Scientist: The target is a PKD domain-containing protein from Bacteroidota.
Target sequence: MKATSVLFVAFLFFAASCGKTPFPCFIVSEKEDSIPVNKMVYFNAICSDNAKEYFWAFPNDSVAYEEYVGYIFRDTGNAEVSLMVGNGNKTQRMVKHLHVVQ
Starting antibody, VH and VL: VH: QVHLVQSGAEVKEPGSSVTVSCKASGGSSWDHFISWVRQAPGQGLEWMGGIFPLSGYATSAQRFQGRVTFTADESTTTVYMDLSSLRSDDTAVYYCAREKESGDDEPLGPVKYYFDSWGQGTLVTVSS VL: EIVMTQSPATLSLSSGERATLSCRASRSVGTNLAWYQQKPGQAPRLLIYDASTRATGFSARFAGSGSGTEFTLTISSLQSEDSAIYYCQQTYEQKSLTFGQGTKVEIK

Predicted complex (target, then binder):
């Protein structure tokens, strides 16, 4: 995945001592192997732990910062969605591999 | 659009449990948060929590933690709210509500819980 | 949790008057605010979302405004069918949604 340069800018944190390690977790509103193309799909980081900040990377260099977001896939095939969470000090990242269909 | 039909009224004894069902039909998919909101007689609206039916991820308001459970059955498009250890002040109308679908063509954007589809309500009476 | 406080508790006005309902949040919720209308014996009905966007099926007489901690619902010319209880609801905290206690609007 190649959305890393934006992620690094978004999470420039100084080493201030505080907070437990954030743990990224997100749910997807559609079955991950059958994501509908050209329809809004919802991504919710509600299951994350110790997260104060959110950074999403979607295909086509699309990014978002909210805990709960919607995204429309325009191309079928394999897609990657990543979530980075931060607590002002530490960051952690996860990726899901989705399959977009007609 | 989305139509939510709840199970019928119930009369319960203190200390027992109740399960209220909410069947969804009509609408584009079984993927939106189903919330539960109750209203005691003459009182305001109180959010209890809810469930994302596909993932099964459920969350509850702090005051109901340990007493409320949300489940979903995809095959029947039905969600359930189970409230245990009933007390007389649990007497209320219980509503299920579904989050609003985005009608926006924007390819990416924030989502928020606004409830534009509500069940008819289920009266649960806890007698002494 | 974010406490939502509505005022007044009851608003009694004549037909044609302008009704102004207030909702205050204990912390900023940005524009993450909805208004609901509830008539006796009915479920609540979404009236305003995103603080100011009117839901389908409501007259332009209804207008929402505000951001942060202070929000207003205005009914520009009160009609008899507007007699209801109005609730504001913040959606800023996903695990702790809260409603105001309601403002009852009555026609004299």
């Amino acid at each position: 995945m190649k959305a890393t340069s934006v992620l690094f800018v978004a999470f420039l944190f100084f080493a201030a001592s505080c907070g437990k390690t954030p743990f990224p977790c997100f749910i997807v509103s559609e079955k991950e192997d059958s994501i509908p193309v050209n329809k809004m799909v919802y991504f919710n980081a509600i299951c994350s732990d110790n997260a104060k900040e959110y950074f999403w990377a979607f295909p086509n260099d699309s990014v978002a910062y909210e805990e709960y977001v919607g995204y429309i896939f325009r191309d079928t095939g394999n897609a990657e969605v990543s979530l980075m969470v931060g607590n002002g000090n530490k960051t952690q990242r996860m990726v899901k591999h989705l399959h977009v269909v007609q | 659009q989305v139509h939510l039909v709840q199970s019928g009224a119930e009369v319960k004894e203190p200390g027992s449990s109740v399960t209220v069902s909410c069947k969804a039909s009509g609408g584009s998919s079984w993927d939106h948060f189903i919330s539960w909101v109750r209203q005691a007689p003459g009182q305001g609206l109180e959010w209890m929590g809810g469930i994302f039916p596909l993932s099964g991820y459920a969350t509850s308001a702090q005051r109901f933690q340990g007493r409320v459970t949300f489940t979903a059955d995809e095959s029947t498009t039905t969600v359930y709210m189970d409230l245990s250890s009933l007390r007389s002040d649990d007497t209320a109308v219980y509503y299920c509500a579904r989050e609003k679908e985005s009608g926006d063509d924007e390819p990416l954007g924030p989502v928020k819980y606004y409830f534009d589809s509500w069940g008819q309500g289920t009266l649960v009476t806890v007698s002494s | 949790e974010i406490v939502m406080t509505q005022s007044p508790a009851t608003l009694s006005l004549s037909s044609g008057e302008r009704a102004t309902l207030s909702c205050r949040a204990s912390r900023s919720v940005g524009t993450n605010l909805a208004w609901y209308q509830q008539k006796p014996g009915q479920a609540p009905r979404l009236l305003i979302y995103d603080a100011s966007t009117r839901a389908t099926g409501f007259s332009a007489r209804f207008a929402g405004s505000g951001s942060g901690t202070e929000f207003t619902l205005t009914i520009s010319s009160l009609q008899s069918e507007d007699s209801a209880i109005y609730y504001c609801q913040q959606t800023y905290e996903q695990k702790s949604l809260t409603f105001g206690q309601g403002t009852k609007v009555e026609i004299k």
Every effect discussed here comes from comparing the interface scores a structure prediction model gives, so structures and outcomes alike are computed, not measured. Residues are numbered straight along each chain, and the starting design is the first baseline. The first candidate carries Y57->V in CDR-H2 of VH. How does it fare?

Colleague: It is computed to be unfavorable, so the baseline stays. Y57 lies against the target's I27, I46 and C47, while V57 reaches only I27. The likely reason is size: valine is too small to cover the patch that the tyrosine ring covers.

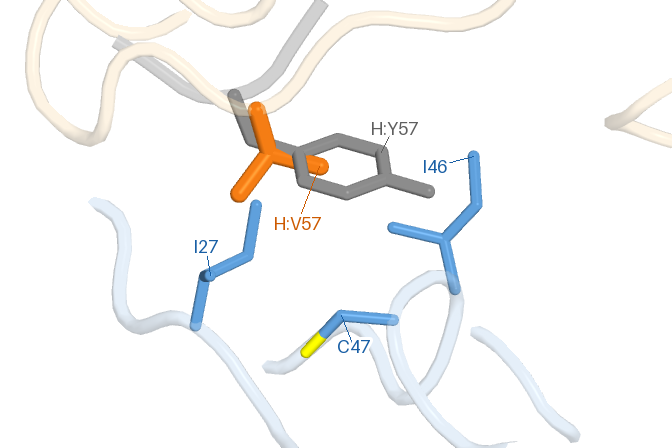
VH Y57->V beside target residues I27, I46 and C47, with the old side chain gray, the new one orange and the target's residues blue. Each close-up shows one of several predicted models, with close polar atoms joined by dashes; a bond that most other predictions lack is treated as absent in the text.

Scientist: Next is Y113->V, at the end of CDR-H3 in VH.

Colleague: This substitution is computed to be favorable, and it joins the baseline. Y113 hydrogen-bonds to the target's N44 and rests on its Y68. V113 keeps the Y68 contact but gives up the hydrogen bond, and VL Q94 loses its packing on the target's E67. The contacts alone don't explain the gain; they show only that the bond to N44 is dispensable in the model.

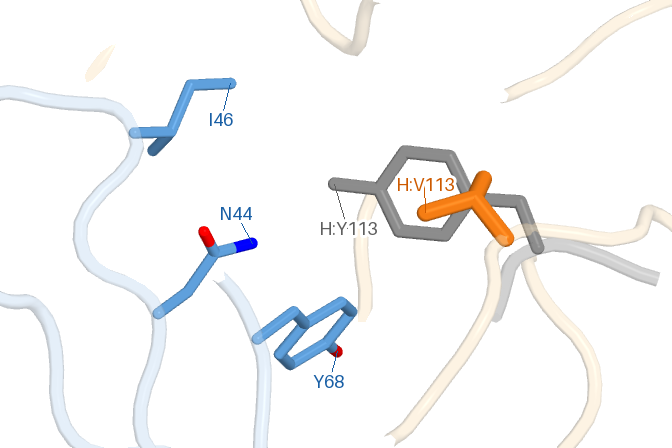
VH Y113->V with target residues N44, I46 and Y68.

Scientist: Now a candidate with two VH substitutions in CDR-H2, F52->V and Y57->V.

Colleague: The pair is computed to be strongly unfavorable and is dropped. F52 covers the target's I27 and I46, and V52 holds no steady contact with the target. V57 again keeps only I27. VL K95 and VH T59 pick up new contacts, but E74 of VH loses its salt bridge with the target's K31. Y57->V is unfavorable by itself, and the larger penalty here suggests that losing the ring at 52 costs something too.

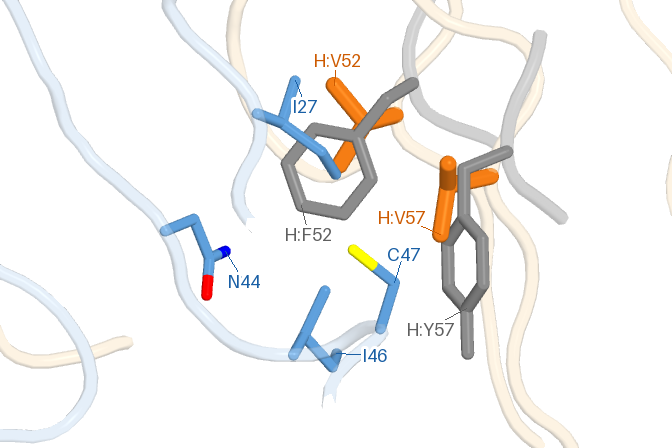
VH F52->V and Y57->V with target residues I27, N44, I46 and C47.

Scientist: What about H32->M and G109->L in VH together with K95->I in VL?

Colleague: That candidate is computed to be neutral, so the baseline is unchanged. M32 still lies on the target's Y42, as H32 does. L109 keeps the backbone pairing with the target's G70 and adds contact with M40. In VL, K95 hydrogen-bonds to the backbone of the target's I46, and I95 loses that along with its packing. Gains and losses may cancel, but the group can't be separated.

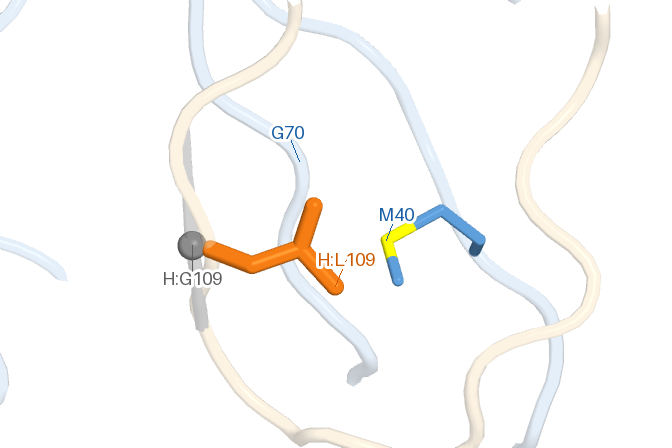
VH G109->L with target residues M40 and G70.

Scientist: Then S55->F, in CDR-H2 of VH.

Colleague: It is computed to be unfavorable by a wide margin, and the baseline holds. S55 is a small residue touching the target's I27. F55 touches more, namely I27, V28 and S29, yet its neighbors pay: D31 loses S29, F52 loses I27 and L54 loses K31. Phenylalanine is probably too bulky for this spot, pushing better-placed side chains off the target.

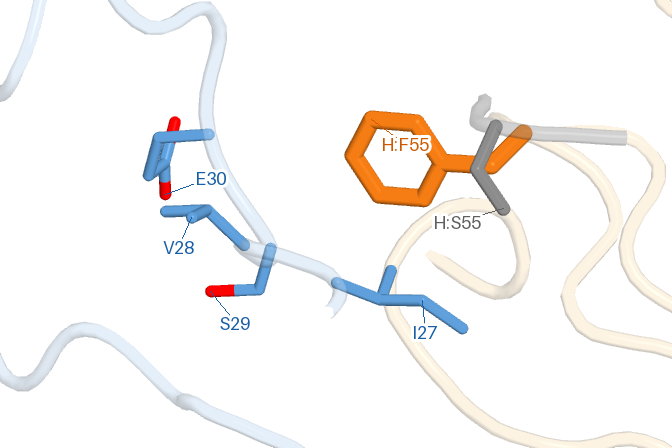
VH S55->F with target residues I27, V28, S29 and E30.

Scientist: The next candidate combines L108->Y in CDR-H3 of VH with K95->W in CDR-L3 of VL.

Colleague: A strongly unfavorable result is computed, and neither substitution is kept. L108 nestles among the target's F58, S62, V63, A64 and Y71, whereas Y108 touches only S62 and Y71. W95 gains contact with Y68 and E67, but the neighboring VL Q94 loses its hydrogen bonds to N44 and E67. Both new rings are large, so crowding is a plausible cause, though the blame can't be divided.

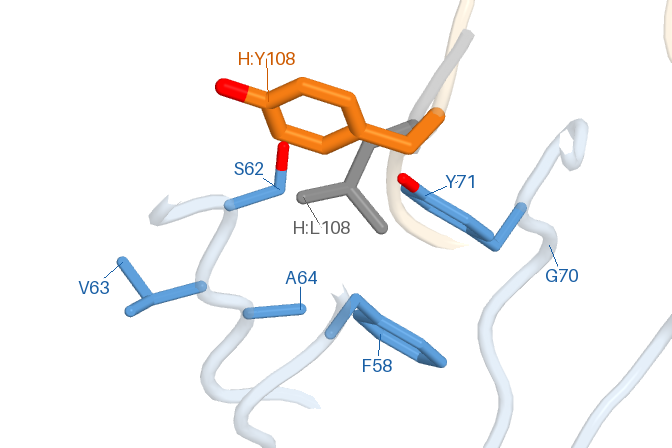
VH L108->Y with target residues F58, S62, V63, A64, G70 and Y71.

Scientist: And V113->E in VH with Q94->I in VL?

Colleague: Together they are computed to be strongly unfavorable, so the baseline keeps V113 and Q94. E113 still touches the target's Y68. I94 packs on I46 and E67 but can't replace the hydrogen bonds that Q94 makes to N44 and E67. The pair seems to get polarity backwards, with a charge where a greasy side chain suits and a greasy one where a polar one suits. Which matters more is unknown.

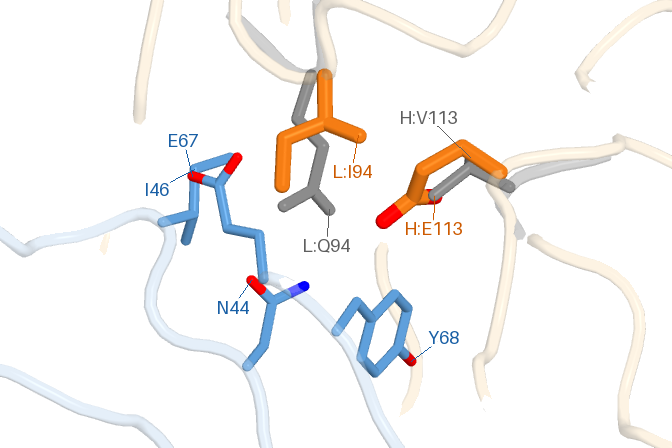
VL Q94->I and VH V113->E with target residues N44, I46, E67 and Y68.

Scientist: Now CDR-H1 of VH: S28->E with H32->V.

Colleague: No real change is computed, and the baseline stays. S28 sits only at the fringe of the target's K39, and E28 finds no steady partner. V32 lets go of Y42, which H32 contacts. Losing these contacts at no clear cost suggests that they contribute little.

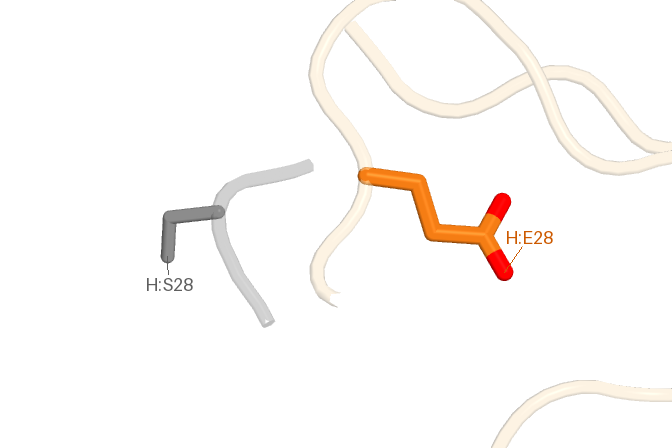
VH S28->E, with the old binder laid onto the new pose and no target residue close enough to be drawn.

Scientist: Next, P110->T in CDR-H3 of VH.

Colleague: This one is computed to be neutral too, and is not carried forward. T110 stays against the target's E66, just as P110 does. Elsewhere in VH, E74 loses its salt bridge with K31 and S102 its backbone hydrogen bond to Y42. The contacts don't show what offsets those losses.

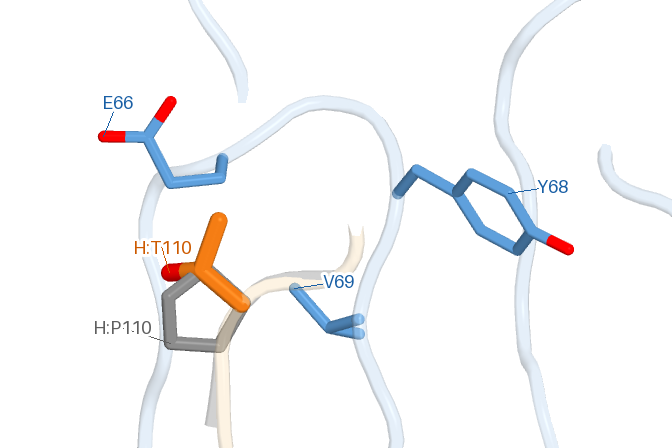
VH P110->T with target residues E66, Y68 and V69.

Scientist: V111->L, one position along?

Colleague: About even with the baseline, which therefore remains: the substitution is computed to be neither favorable nor unfavorable. L111 keeps everything V111 has, including packing on the target's Y42, Y68 and V69 and the backbone pairing with Y68. Both side chains are greasy and similar in size, which probably explains the tie.

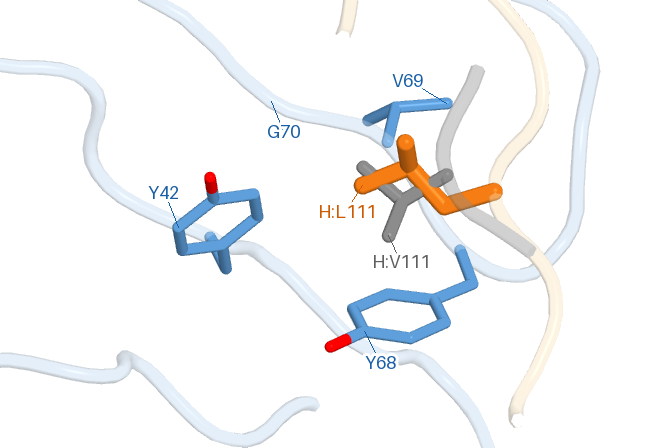
VH V111->L with target residues Y42, Y68, V69 and G70.

Scientist: A triple in VH follows: G56->D in CDR-H2, with G109->D and P110->S in CDR-H3.

Colleague: The triple is computed to be favorable, and all three substitutions enter the baseline. D56 touches nothing on the target, and neither did G56. D109 gives up the backbone pairing with G70 for marginal contact with E66, Y68 and V69, while S110 stays on E66. Nearby, D105 gains a backbone hydrogen bond to the target's R74. Acidic residues near that arginine may help, but no single substitution can take the credit.

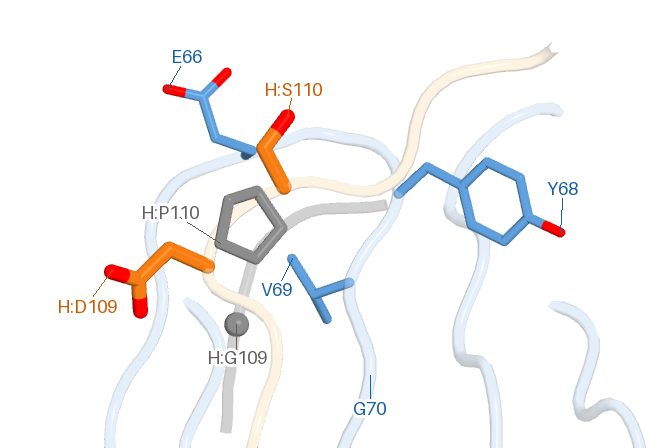
VH P110->S and G109->D with target residues E66, Y68, V69 and G70.

Scientist: S55->F again, now on this new baseline?

Colleague: It is computed to be strongly unfavorable here as well, and S55 stays. The model can't place F55 with confidence, so its contacts can't be read. The repeated penalty on a changed background fits the idea that position 55 has little room.

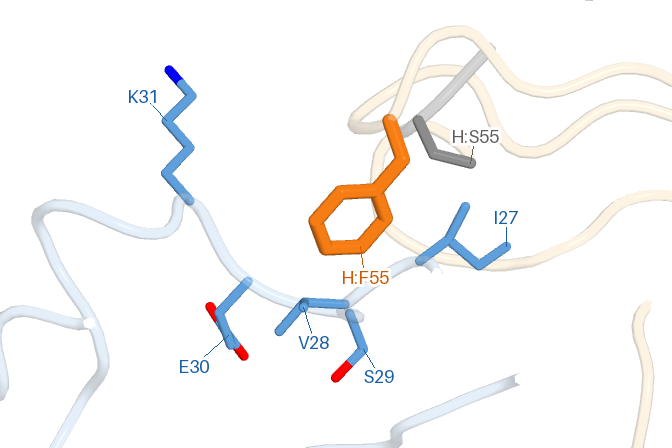
VH S55->F laid onto the earlier design's pose, with target residues I27, V28, S29, E30 and K31.

Scientist: Y57->V also returns, paired with E99->Q in CDR-H3 of VH.

Colleague: The pair is computed to be unfavorable and goes no further. V57 once more keeps I27 but loses the target's I46 and C47. E99 hydrogen-bonds to the target's Y68, and Q99 only grazes it. The smaller side chain at 57 could account for the loss, since it is unfavorable alone; the share due to E99->Q stays open.

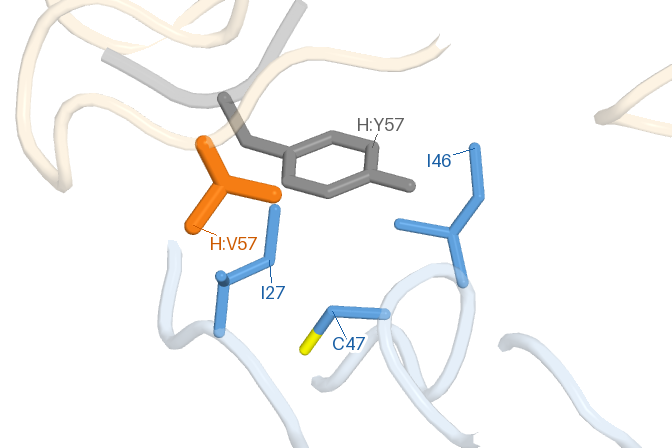
VH Y57->V with target residues I27, I46 and C47.

Scientist: Another VH triple: D31->N, S55->A and D104->I.

Colleague: Unfavorable, by the computed ranking, so the baseline is untouched. N31 gains a side-chain hydrogen bond to the backbone of the target's S29, and A55 still touches I27. I104, like D104, is at the edge of M40. The one visible loss is F52 letting go of I46, and the contacts don't otherwise explain the result.

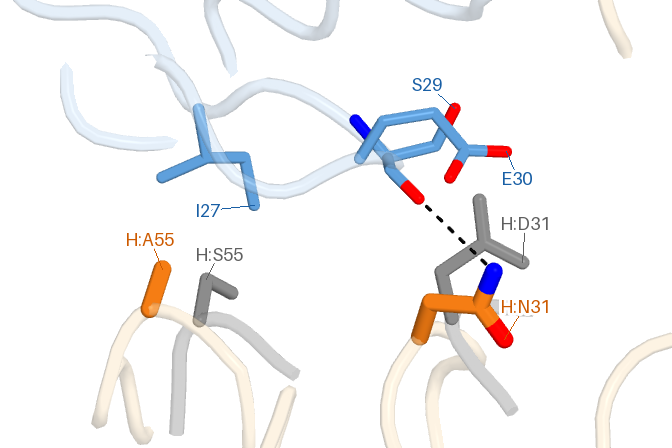
VH D31->N and S55->A with target residues I27, S29 and E30.

Scientist: D104->I comes up again, this time with P107->L, both in CDR-H3 of VH.

Colleague: This candidate too is computed to be unfavorable, and the baseline stands. L107 adds the target's F58 to the Y71 contact that P107 has, but I104 has no steady contact and D105 loses its backbone hydrogen bond to R74. A greasy side chain with nothing to cover may be the problem at 104, though that substitution has never been tried alone.

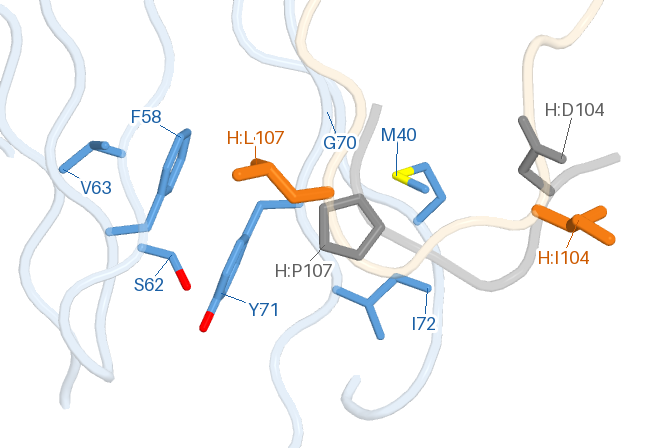
VH P107->L and D104->I with target residues M40, F58, S62, V63, G70, Y71 and I72.

Scientist: How do D31->K, F52->L and D105->R do together in VH?

Colleague: They are computed to be strongly unfavorable, and none is adopted. K31 does form a salt bridge with the target's E30, where D31 had only packed on S29. But L52 keeps I27 and loses I46, and R105 loses the backbone hydrogen bond to R74. Replacing the ring at 52 again accompanies a large penalty, so the missing aromatic surface is a reasonable suspect, not a proven one.

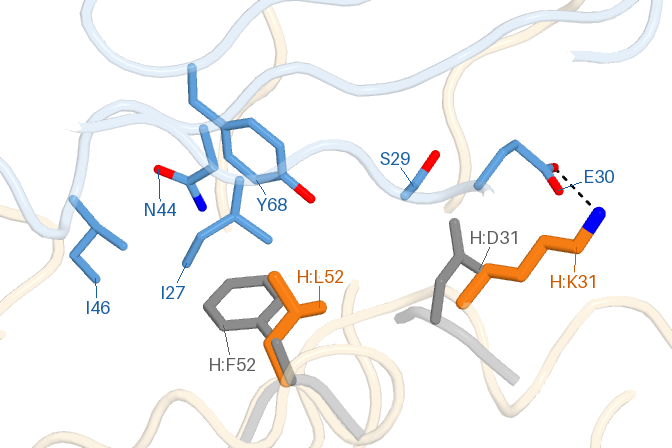
VH D31->K and F52->L with target residues I27, S29, E30, N44, I46 and Y68.

Scientist: Next, D105->N in CDR-H3 of VH with G30->R in CDR-L1 of VL.

Colleague: The combination is computed to be favorable, and both substitutions become part of the baseline. N105 keeps the backbone hydrogen bond to the target's R74. G30 has no steady contact, whereas R30 forms a salt bridge with E66. The side chain of S55 also gains a hydrogen bond to the backbone of V28. Opposite charges meeting at E66 are the likeliest source of the gain, but the two substitutions are not separated.

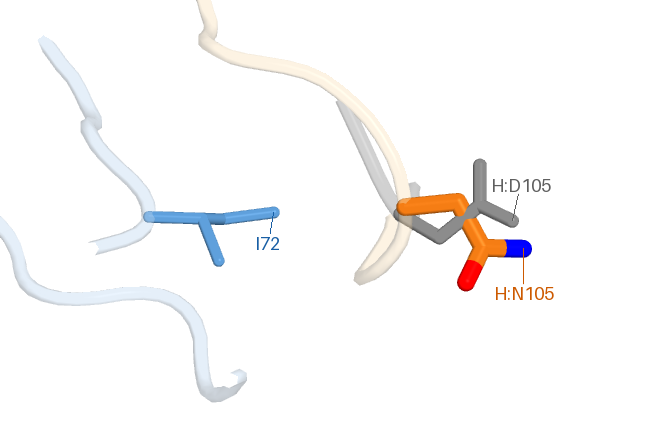
VH D105->N with target residue I72.

Scientist: And G103->T, also in CDR-H3 of VH?

Colleague: It is computed to be neutral, so G103 remains. Neither residue has a steady contact with the target. The S55 bond to the backbone of V28 disappears without a visible penalty, which suggests that it adds little.

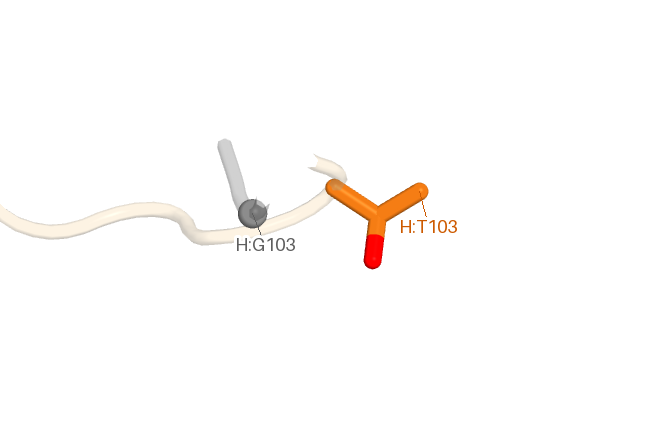
VH G103->T, with no target residue close enough to be drawn.

Scientist: Which design stands as the best overall, then?

Colleague: The baseline with Y113->V, G56->D, G109->D, P110->S and D105->N in VH, and G30->R in VL. It is computed to be far more favorable than the start, with a confidently predicted interface.
Best design, VH and VL: VH: QVHLVQSGAEVKEPGSSVTVSCKASGGSSWDHFISWVRQAPGQGLEWMGGIFPLSDYATSAQRFQGRVTFTADESTTTVYMDLSSLRSDDTAVYYCAREKESGDNEPLDSVKVYFDSWGQGTLVTVSS VL: EIVMTQSPATLSLSSGERATLSCRASRSVRTNLAWYQQKPGQAPRLLIYDASTRATGFSARFAGSGSGTEFTLTISSLQSEDSAIYYCQQTYEQKSLTFGQGTKVEIK

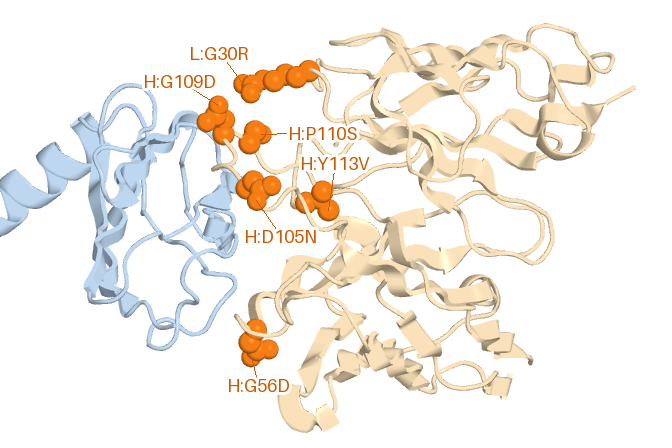
The whole final complex, with the target pale blue, the binder pale orange and the side chains that differ from the start shown as orange spheres.

Scientist: What does this target want from a binder?

Colleague: The predictions favor broad aromatic side chains in CDR-H2 of VH, at 52 and 57, over the target's I27 and I46. Shrinking Y57 is unfavorable alone; smaller residues at F52 appear only in company, but both times with large penalties. Between them, 55 should stay small: phenylalanine fails twice in the model.

In CDR-H3, greasy residues suit 111, where valine and leucine tie, and 113, where valine is preferred to tyrosine beside Y68. Leucine at 108 looks worth keeping, though tyrosine was tried there only alongside another substitution. Position 110 accepts small residues against E66. Isoleucine at 104 is best avoided, with the caution that it was never isolated.

In VL, arginine at 30 offers E66 an opposite charge, and a polar glutamine at 94 can serve N44 and E67; both ideas rest on combined substitutions. H32 and K95 look more forgiving, since groups that change them can come out even, but tryptophan at 95 appears in a strongly unfavorable pair. Above all, the predictions favor fit over contact count: F55 touches more of the target and still ranks far worse.